A small helical binder for the Ricin B lectin domain-containing protein of an unclassified *Streptomyces* faces a chemically mixed site, where methionines and aromatic rings lie among charged side chains and exposed backbone. It has to cover nonpolar surface while compensating any polar groups it takes out of water. Every structure and binding outcome described here is computed, not measured.

Target sequence: MVLAATGVGHAEPVNEPLAAAELLINSSGKCLEIENSSTANGAKAQQWTCVGQSGAYWKTVPAGSPAEFWIVNAKSGKCLEVENGWKHNGAPVQQWTCTPGVKHQLWMGAGPRPGGAAIMNSGTGKFLEVENSSGANGARVQHWQYAQVSGQAWRD

Starting binder: GVTEEDLEEFEFILQTIEVGHPEHAVDFFRDAFPDHLEEFKEFLEENAENPELVEEFYELLKQ

Modelled complex:
Amino acid sequence: MVLAATGVGHAEPVNEPLAAAELLINSSGKCLEIENSSTANGAKAQQWTCVGQSGAYWKTVPAGSPAEFWIVNAKSGKCLEVENGWKHNGAPVQQWTCTPGVKHQLWMGAGPRPGGAAIMNSGTGKFLEVENSSGANGARVQHWQYAQVSGQAWRD
Amino acid sequence: GVTEEDLEEFEFILQTIEVGHPEHAVDFFRDAFPDHLEEFKEFLEENAENPELVEEFYELLKQ
């Protein structure tokens, strides 16, 4: 994951290139993707072998407070979020139209760590994970309390 | 002792407090560092910029 550096202390260029879209790779070696590369609101996140599918590319966009960011799907233009801001362990992660001020669309990175960074949802306080640290294609992506497990480790 | 990895996690907890989510910082602290309160207090004294949010963190931690 590319976390934008804070503290740009000079006159801003007229046009800065947007950050290139990147894969978000779980410690399983597989990519965070939106199922079927859907562009719909409510389409669910899962992991899948990284084969260049368009729904697996993401941009980190500063939003909210300085440590917070959106994770924007490059195909749909939509934000990764915890469904309805539900706070229970195991709530699904999905994409939805980016809406400023919606805390469950904001994330913070903790890292680096062995196996990659932990990514916390600002609205729920829980961490992006592959369910049960599964290595399987199609394993669901959800949020869960911090547990220092391989399914909660991500890299770009 | 406190490792370099622990200090990176302390920084994350502090960031969580300072973005206005001391309740999430408490949850993470309890899960990750239940035996490191004195070390974390020293870290906060040296690094925190918002004493009101730190106070709220301590109040929530007591619960």
């Amino acid at each position: 994951m590319v976390l934008a550096a804070t503290g740009v202390g000079h006159a801003e260029p007229v046009n800065e290139p947007l950050a290139a879209a990147e894969l978000l790779i779980n410690s399983s070696g597989k990519c965070l993707e939106i199922e079927n590369s859907s562009t719909a609101n409510g389409a669910k996140a899962q992991q899948w072998t990284c084969v260049g599918q368009s729904g697996a590319y993401w941009k980190t966009v500063p939003a909210g407070s300085p440590a917070e960011f959106w994770i924007v799907n490059a195909k749909s233009g939509k934000c990764l979020e915890v469904e309805n801001g539900w706070k229970h362990n195991g709530a699904p992660v999905q994409q939805w139209t980016c809406t400023p001020g919606v805390k469950h669309q904001l994330w913070m990175g903790a890292g680096p760590r062995p196996g990659g960074a932990a990514i916390m949802n600002s609205g729920t306080g829980k961490f992006l994970e592959v369910e049960n640290s599964s290595g399987a294609n199609g394993a669901r992506v959800q949020h869960w309390q911090y547990a220092q497990v391989s399914g909660q480790a991500w890299r770009d | 002792g406190v490792t370099e990895e622990d200090l990176e996690e302390f920084e994350f907890i502090l960031q969580t407090i300072e973005v206005g989510h001391p309740e999430h910082a408490v949850d993470f602290f309890r899960d990750a560092f239940p035996d490191h309160l004195e070390e974390f207090k020293e870290f906060l004294e040296e690094n925190a910029e918002n004493p009101e949010l730190v106070e709220e963190f301590y109040e929530l931690l007591k619960q």

Each round makes substitutions in the binder and compares the result with the parent sequence, the best design so far.

## Round 1: His24 to Lys

The binder's His24, in helix 2, rests against target Met120, Thr124 and Gly125 and hydrogen-bonds to the backbone of Ser122 and Gly125. Put simply, changing it to Lys is predicted to make the binder stick much less tightly. No reliable pose emerges, perhaps because a flexible, charged chain cannot reproduce the ring's hydrogen-bond geometry.

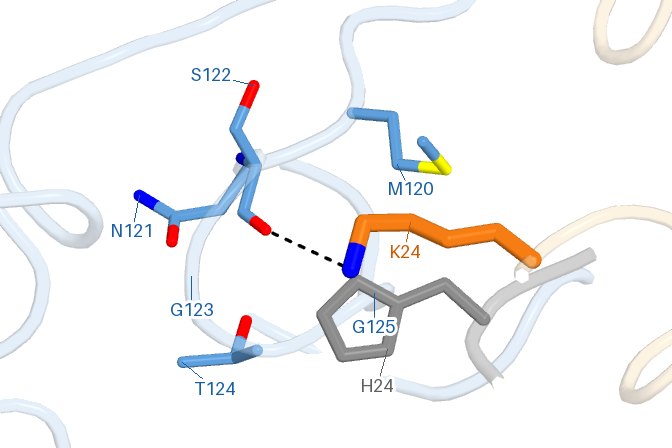
His24 to Lys, with the old side chain gray, the new one orange and target residues Met120 through Gly125 blue. Only one of the repeated predictions is pictured each time, with dashes for its possible hydrogen bonds; the text counts only contacts that most of the models share.

## Round 2: His21 to Tyr

His21, in a binder loop, touches target Lys103 and hydrogen-bonds to the Ser122 backbone. The Tyr substitution greatly enhances predicted affinity. Tyr21 lies against Glu68, Lys103, Met108 and Ser122 and hydrogen-bonds to Glu68, while binder Gln15 gains contact with Met108. The larger ring probably covers more surface while bringing its hydroxyl to a polar partner. This variant becomes the parent sequence.

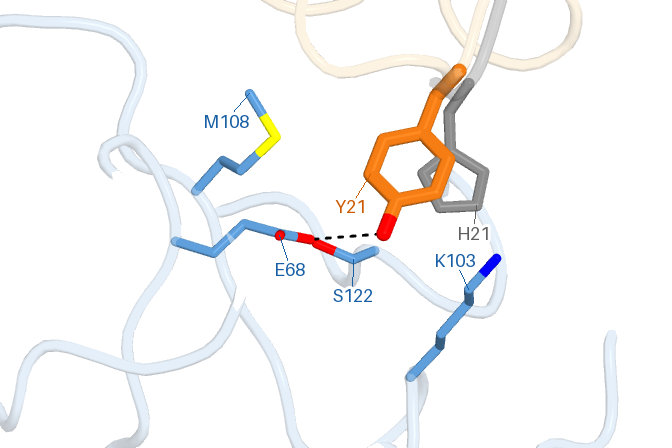
His21 to Tyr, with target Glu68, Lys103, Met108 and Ser122.

## Round 3: His24 to Asn

Asn replaces His24, which still bonds to the target backbone at Ser122 and Gly125. Computationally, this variant binds far less favorably than the parent sequence. Its placement is uncertain. An amide can form hydrogen bonds, but this one may be too short to reach.

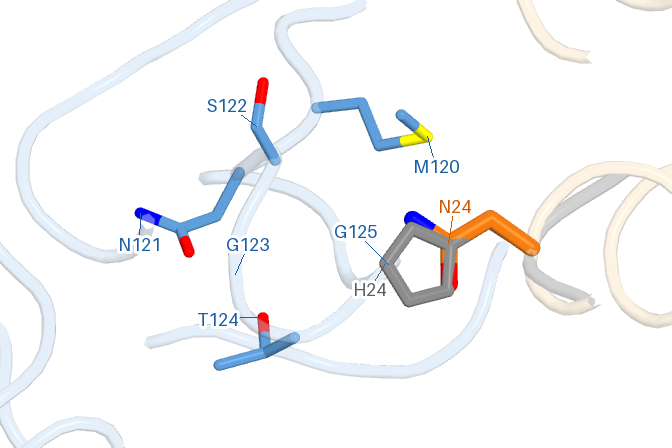
His24 to Asn, overlaid on the parent pose beside target Met120 through Gly125.

## Round 4: Tyr21 to Asn

Tyr21 spans target Glu68, Lys103, Met108 and Ser122. With Asn in its place, predicted binding is much lower. Asn21 hydrogen-bonds only to Ser122; binder Gln15 also leaves Met108, and binder His24 loses its bond to Gly125. The new polar contacts apparently cannot replace the ring's packing.

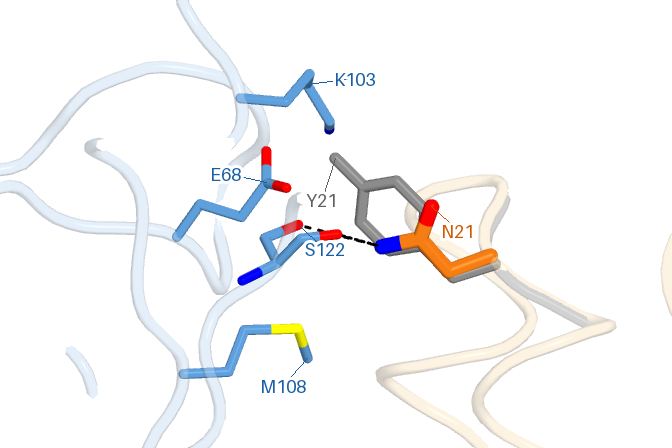
Tyr21 to Asn, with target Glu68, Lys103, Met108 and Ser122.

## Round 5: Phe12 to Tyr, Phe28 to Leu

Phe12, in helix 1, covers target Met108, Gly109, Ala110, Met120 and Phe127; Phe28, in helix 2, meets Phe127 and Tyr146. With both substitutions, the binder is expected to stick far less tightly. No dependable complex is found. Burying a hydroxyl or removing an aromatic ring could each be responsible.

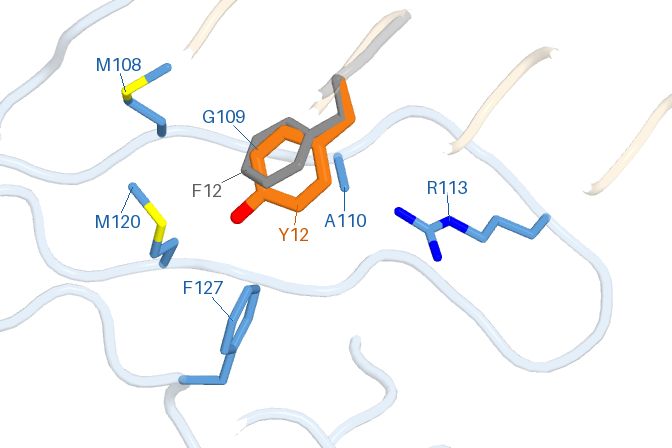
Phe12 to Tyr, overlaid on the parent pose near target Met108, Met120 and Phe127.

## Round 6: Phe12 to Tyr, Gln15 to Ser

Phe12 occupies that nonpolar patch, while Gln15, a helical turn away, touches target Ala67 and Met108. These substitutions sharply reduce predicted affinity, and the pose is again unresolved. The recurrence of Tyr12 suggests that its hydroxyl suits the patch poorly, although it is never tested alone.

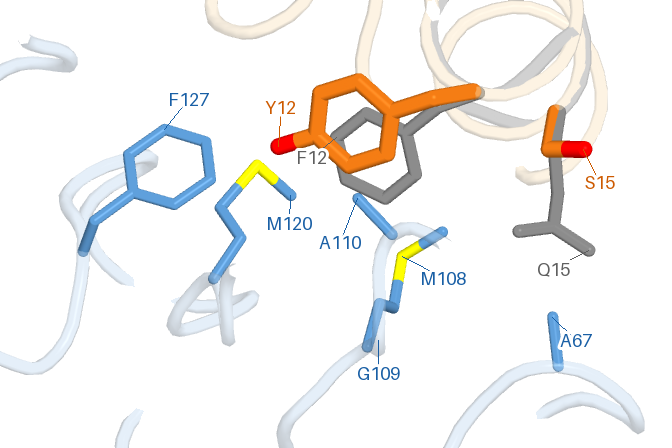
Phe12 to Tyr and Gln15 to Ser, overlaid on the parent pose near target Ala67, Met108, Met120 and Phe127.

## Round 7: Glu5 to Tyr, Phe12 to Ile

Glu5, in helix 1, touches target Pro114, and Phe12 reaches Met108, Met120 and Phe127. In the model, the double variant binds much less favorably than the parent sequence. Tyr5 contacts Arg113 and Pro114, but Ile12 retains only Gly109 and Ala110. Incomplete filling of the patch is a plausible cause, though Tyr5 may contribute.

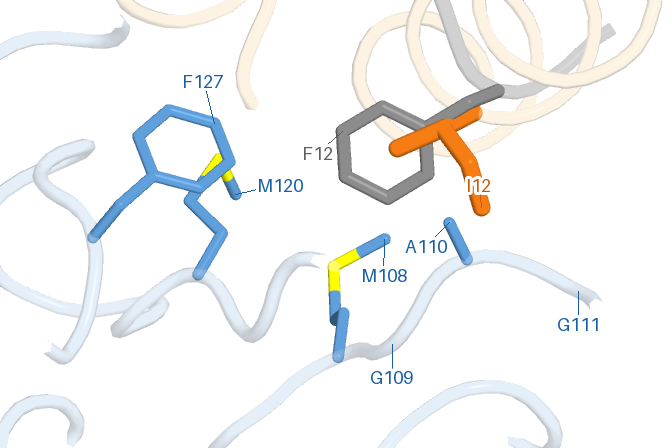
Phe12 to Ile, with target Met108 through Gly111, Met120 and Phe127.

## Round 8: Glu9 to Asp, Tyr21 to His

Glu9, in helix 1, lies against target Arg113, forms a salt bridge with it and hydrogen-bonds to Tyr146; Tyr21 bonds to Glu68. For this pair, computed binding is lower. Asp9 keeps only the salt bridge, His21 bonds only to the Ser122 backbone, and binder Gln15 loses Met108. Undoing round 2 probably accounts for at least part of the decline.

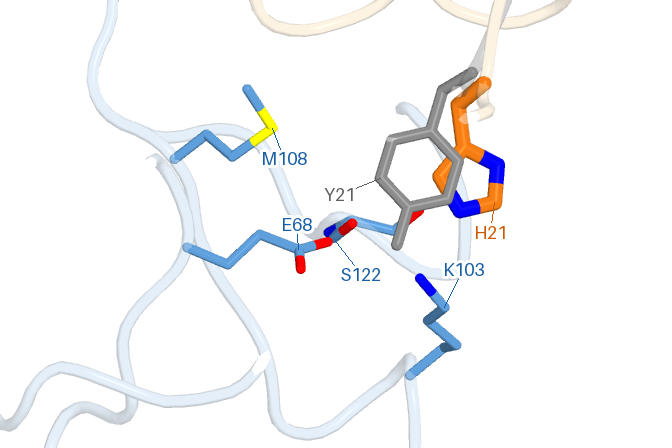
Tyr21 to His, with target Glu68, Lys103, Met108 and Ser122.

## Round 9: Glu9 to Ile, Tyr21 to Phe

These substitutions remove the Glu9 carboxylate facing target Arg113 and the Tyr21 hydroxyl near Glu68. Together they are predicted to make the binder hold much less tightly. Without a trustworthy pose, the cause is unclear: the missing hydroxyl and the modest helix propensity of β-branched Ile are both candidates.

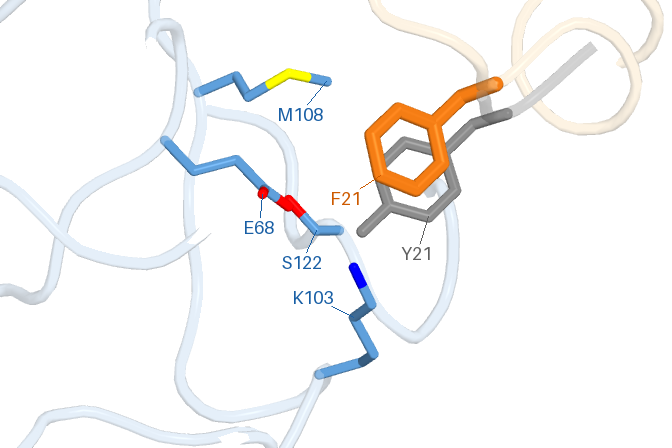
Tyr21 to Phe, with target Glu68, Lys103, Met108 and Ser122.

## Round 10: Glu9 to Ser, Asp31 to Ile

Glu9 and, from helix 2, Asp31 both contact target Tyr146. Substituting them greatly reduces modelled affinity. The binder cannot be placed with confidence, so contacts do not reveal which change matters.

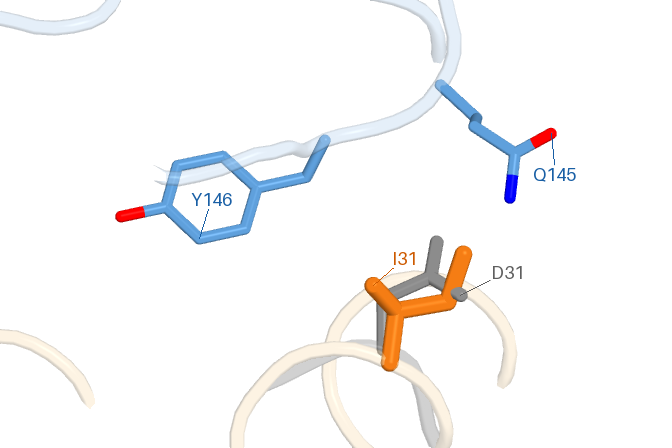
Asp31 to Ile, overlaid on the parent pose beside target Gln145 and Tyr146.

## Round 11: Tyr21 to Asn, Ala32 to Met

Tyr21 engages the target surface around Glu68, and Ala32, in helix 2, touches Tyr146. Computationally, this variant binds less favorably than the parent sequence. Asn21 again bonds to Ser122, and Met32 keeps the Tyr146 contact. Binder Gln15 loses Met108, while binder His24 loses Met120 but bonds to the Gly123 backbone. The decline is smaller than with Asn21 alone, hinting that Met32 partly compensates.

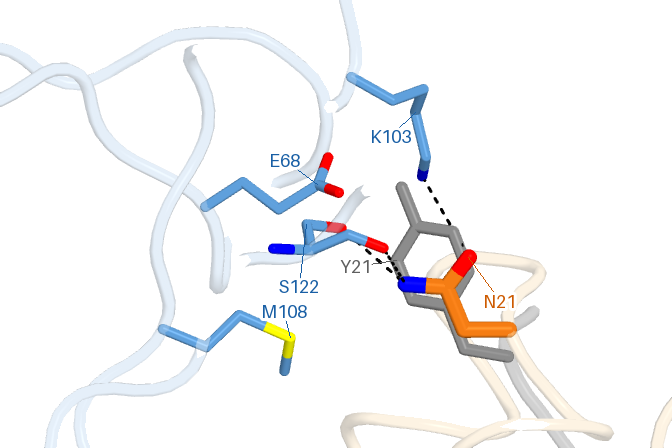
Tyr21 to Asn, beside target Glu68, Lys103, Met108 and Ser122.

## Round 12: His24 to Gln, Asp31 to Val

His24 bonds to the target backbone, and Asp31 leans on Tyr146. For these substitutions, predicted binding is lower. Val31 still touches Tyr146; Gln24 keeps Met120, Gly125 and the Ser122 bond, but loses Thr124 and the Gly125 bond. Gln may imitate His better than Lys or Asn does, though Val31 clouds the comparison.

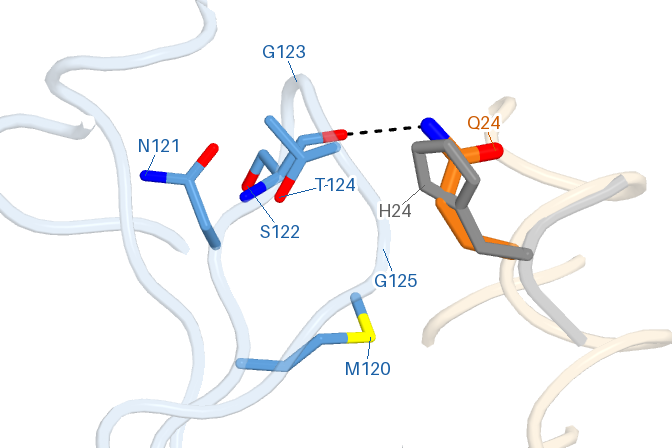
His24 to Gln, with target Met120 through Gly125.

## Round 13: Val19 to Leu, Phe28 to Tyr

Val19, in helix 1, touches target Met108, and Phe28 sits against Phe127 and Tyr146. Enlarging both is predicted to loosen binding greatly. Those contacts persist, and Tyr28 even adds a hydrogen bond to Arg113, so the contacts leave the loss unexplained.

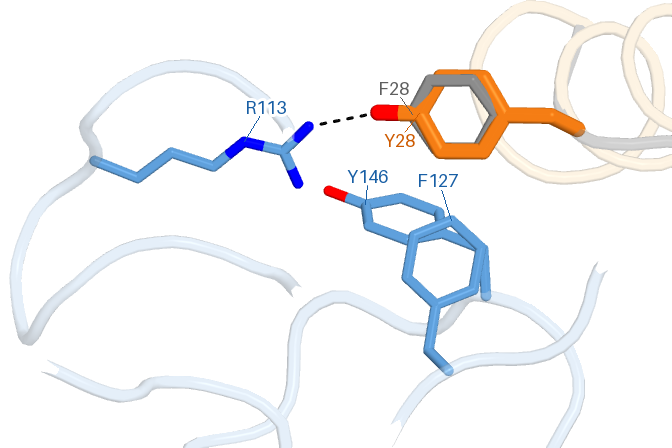
Phe28 to Tyr, with target Arg113, Phe127 and Tyr146.

## Round 14: Glu9 to Lys, Ala32 to Pro

Glu9 pairs with target Arg113, and Ala32 adjoins Tyr146. The substitutions strongly reduce computed affinity. Lys9 finds no lasting partner, while Pro32 still meets Tyr146. Repulsion from Arg113 and distortion of helix 2 by proline are both plausible.

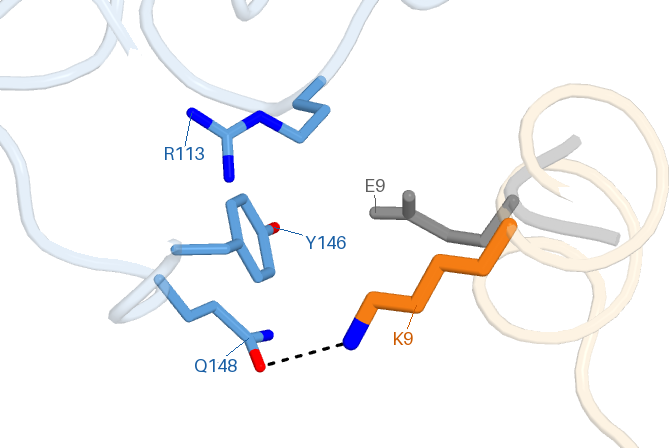
Glu9 to Lys, with target Arg113, Tyr146 and Gln148.

## Round 15: Ala32 to Lys

Ala32 presents its methyl group to target Tyr146. In the model, the binder carrying Lys binds far less favorably than the parent sequence. Lys32 leaves Tyr146 and only grazes Gln148, possibly because its charged tip favors solvent.

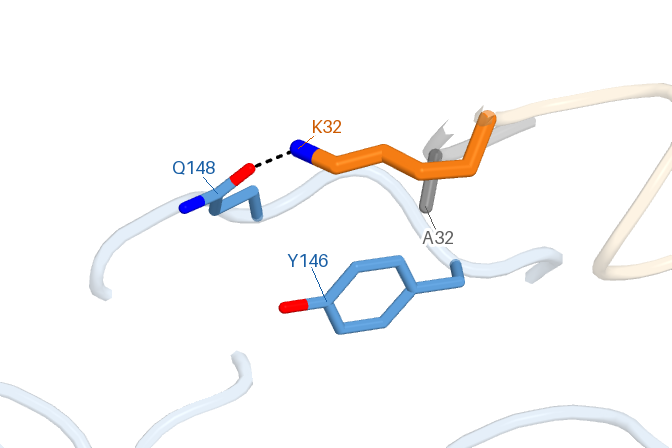
Ala32 to Lys, with target Tyr146 and Gln148.

## Round 16: Ala32 to His

His now replaces the same Ala beside target Tyr146. For this substitution, predicted binding is much lower. His32 both touches Tyr146 and hydrogen-bonds to its backbone, so the contacts offer no explanation; a rigid, polar ring may be costly to accommodate here.

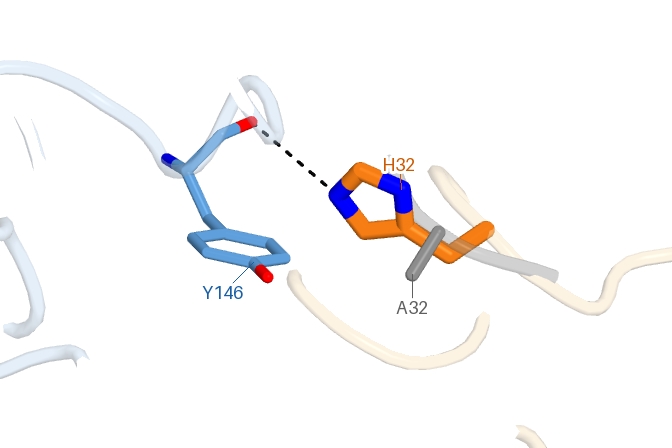
Ala32 to His, with target Tyr146.

## Round 17: Glu9 to Leu, Thr16 to Ile

Glu9 engages target Arg113 and Tyr146, whereas Thr16, also in helix 1, scarcely reaches Met108 and Met120. Put simply, the pair is predicted to make the binder stick more tightly. Ile16 settles against both methionines, while Leu9 gives up the salt bridge and only brushes Tyr146. Better nonpolar packing at position 16 is a likely reason, but neither substitution is isolated. Both are carried forward.

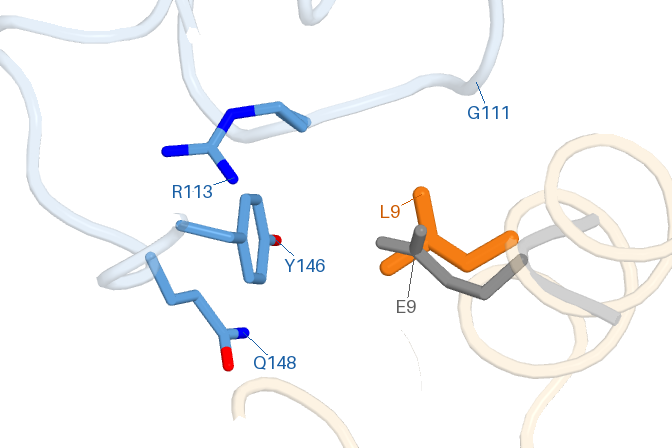
Glu9 to Leu, with target Gly111, Arg113, Tyr146 and Gln148.

## What the predictions favor

The best design combines Glu9 to Leu, Thr16 to Ile and His21 to Tyr. Its interface is confidently modelled, and its predicted binding is far better than that of the starting binder.

Final sequence: GVTEEDLELFEFILQIIEVGYPEHAVDFFRDAFPDHLEEFKEFLEENAENPELVEEFYELLKQ

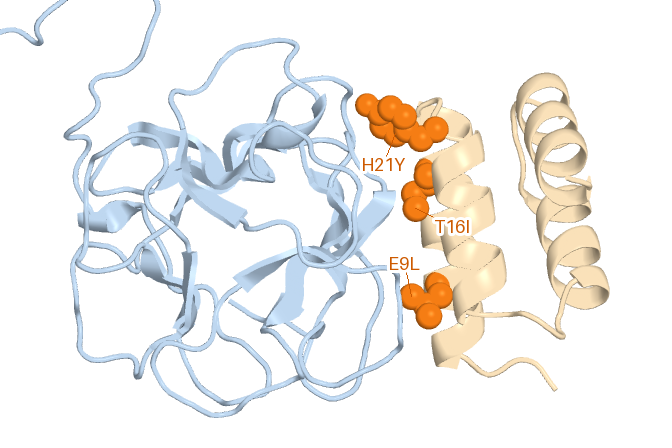
The final complex, with the target pale blue, the binder pale orange and side chains that differ from the start as orange spheres.

The predictions favor nonpolar cover over target Met108, Met120 and Phe127, supplied by binder Phe12, Ile16, Val19 and Phe28, with Gln15 alongside. Next to this, they favor rings that both pack and hydrogen-bond: binder Tyr21, which bonds to target Glu68 and Lys103 in the final model, and binder His24, which bonds to the Ser122 and Gly125 backbone. Against target Tyr146, they favor Ala at binder position 32, with Met possibly tolerated, beside an Asp31 that also bonds to target Gln145. The salt bridge to target Arg113 is dispensable, at least with binder Leu9 and Ile16 present.

The predictions disfavor smaller residues at binder position 21, the tested replacements of His24, and Lys or His at position 32. Variants altering Phe12 or Phe28, or introducing Pro32, also fare poorly, though always alongside another substitution. An added hydrogen bond is not by itself a sign of better predicted binding.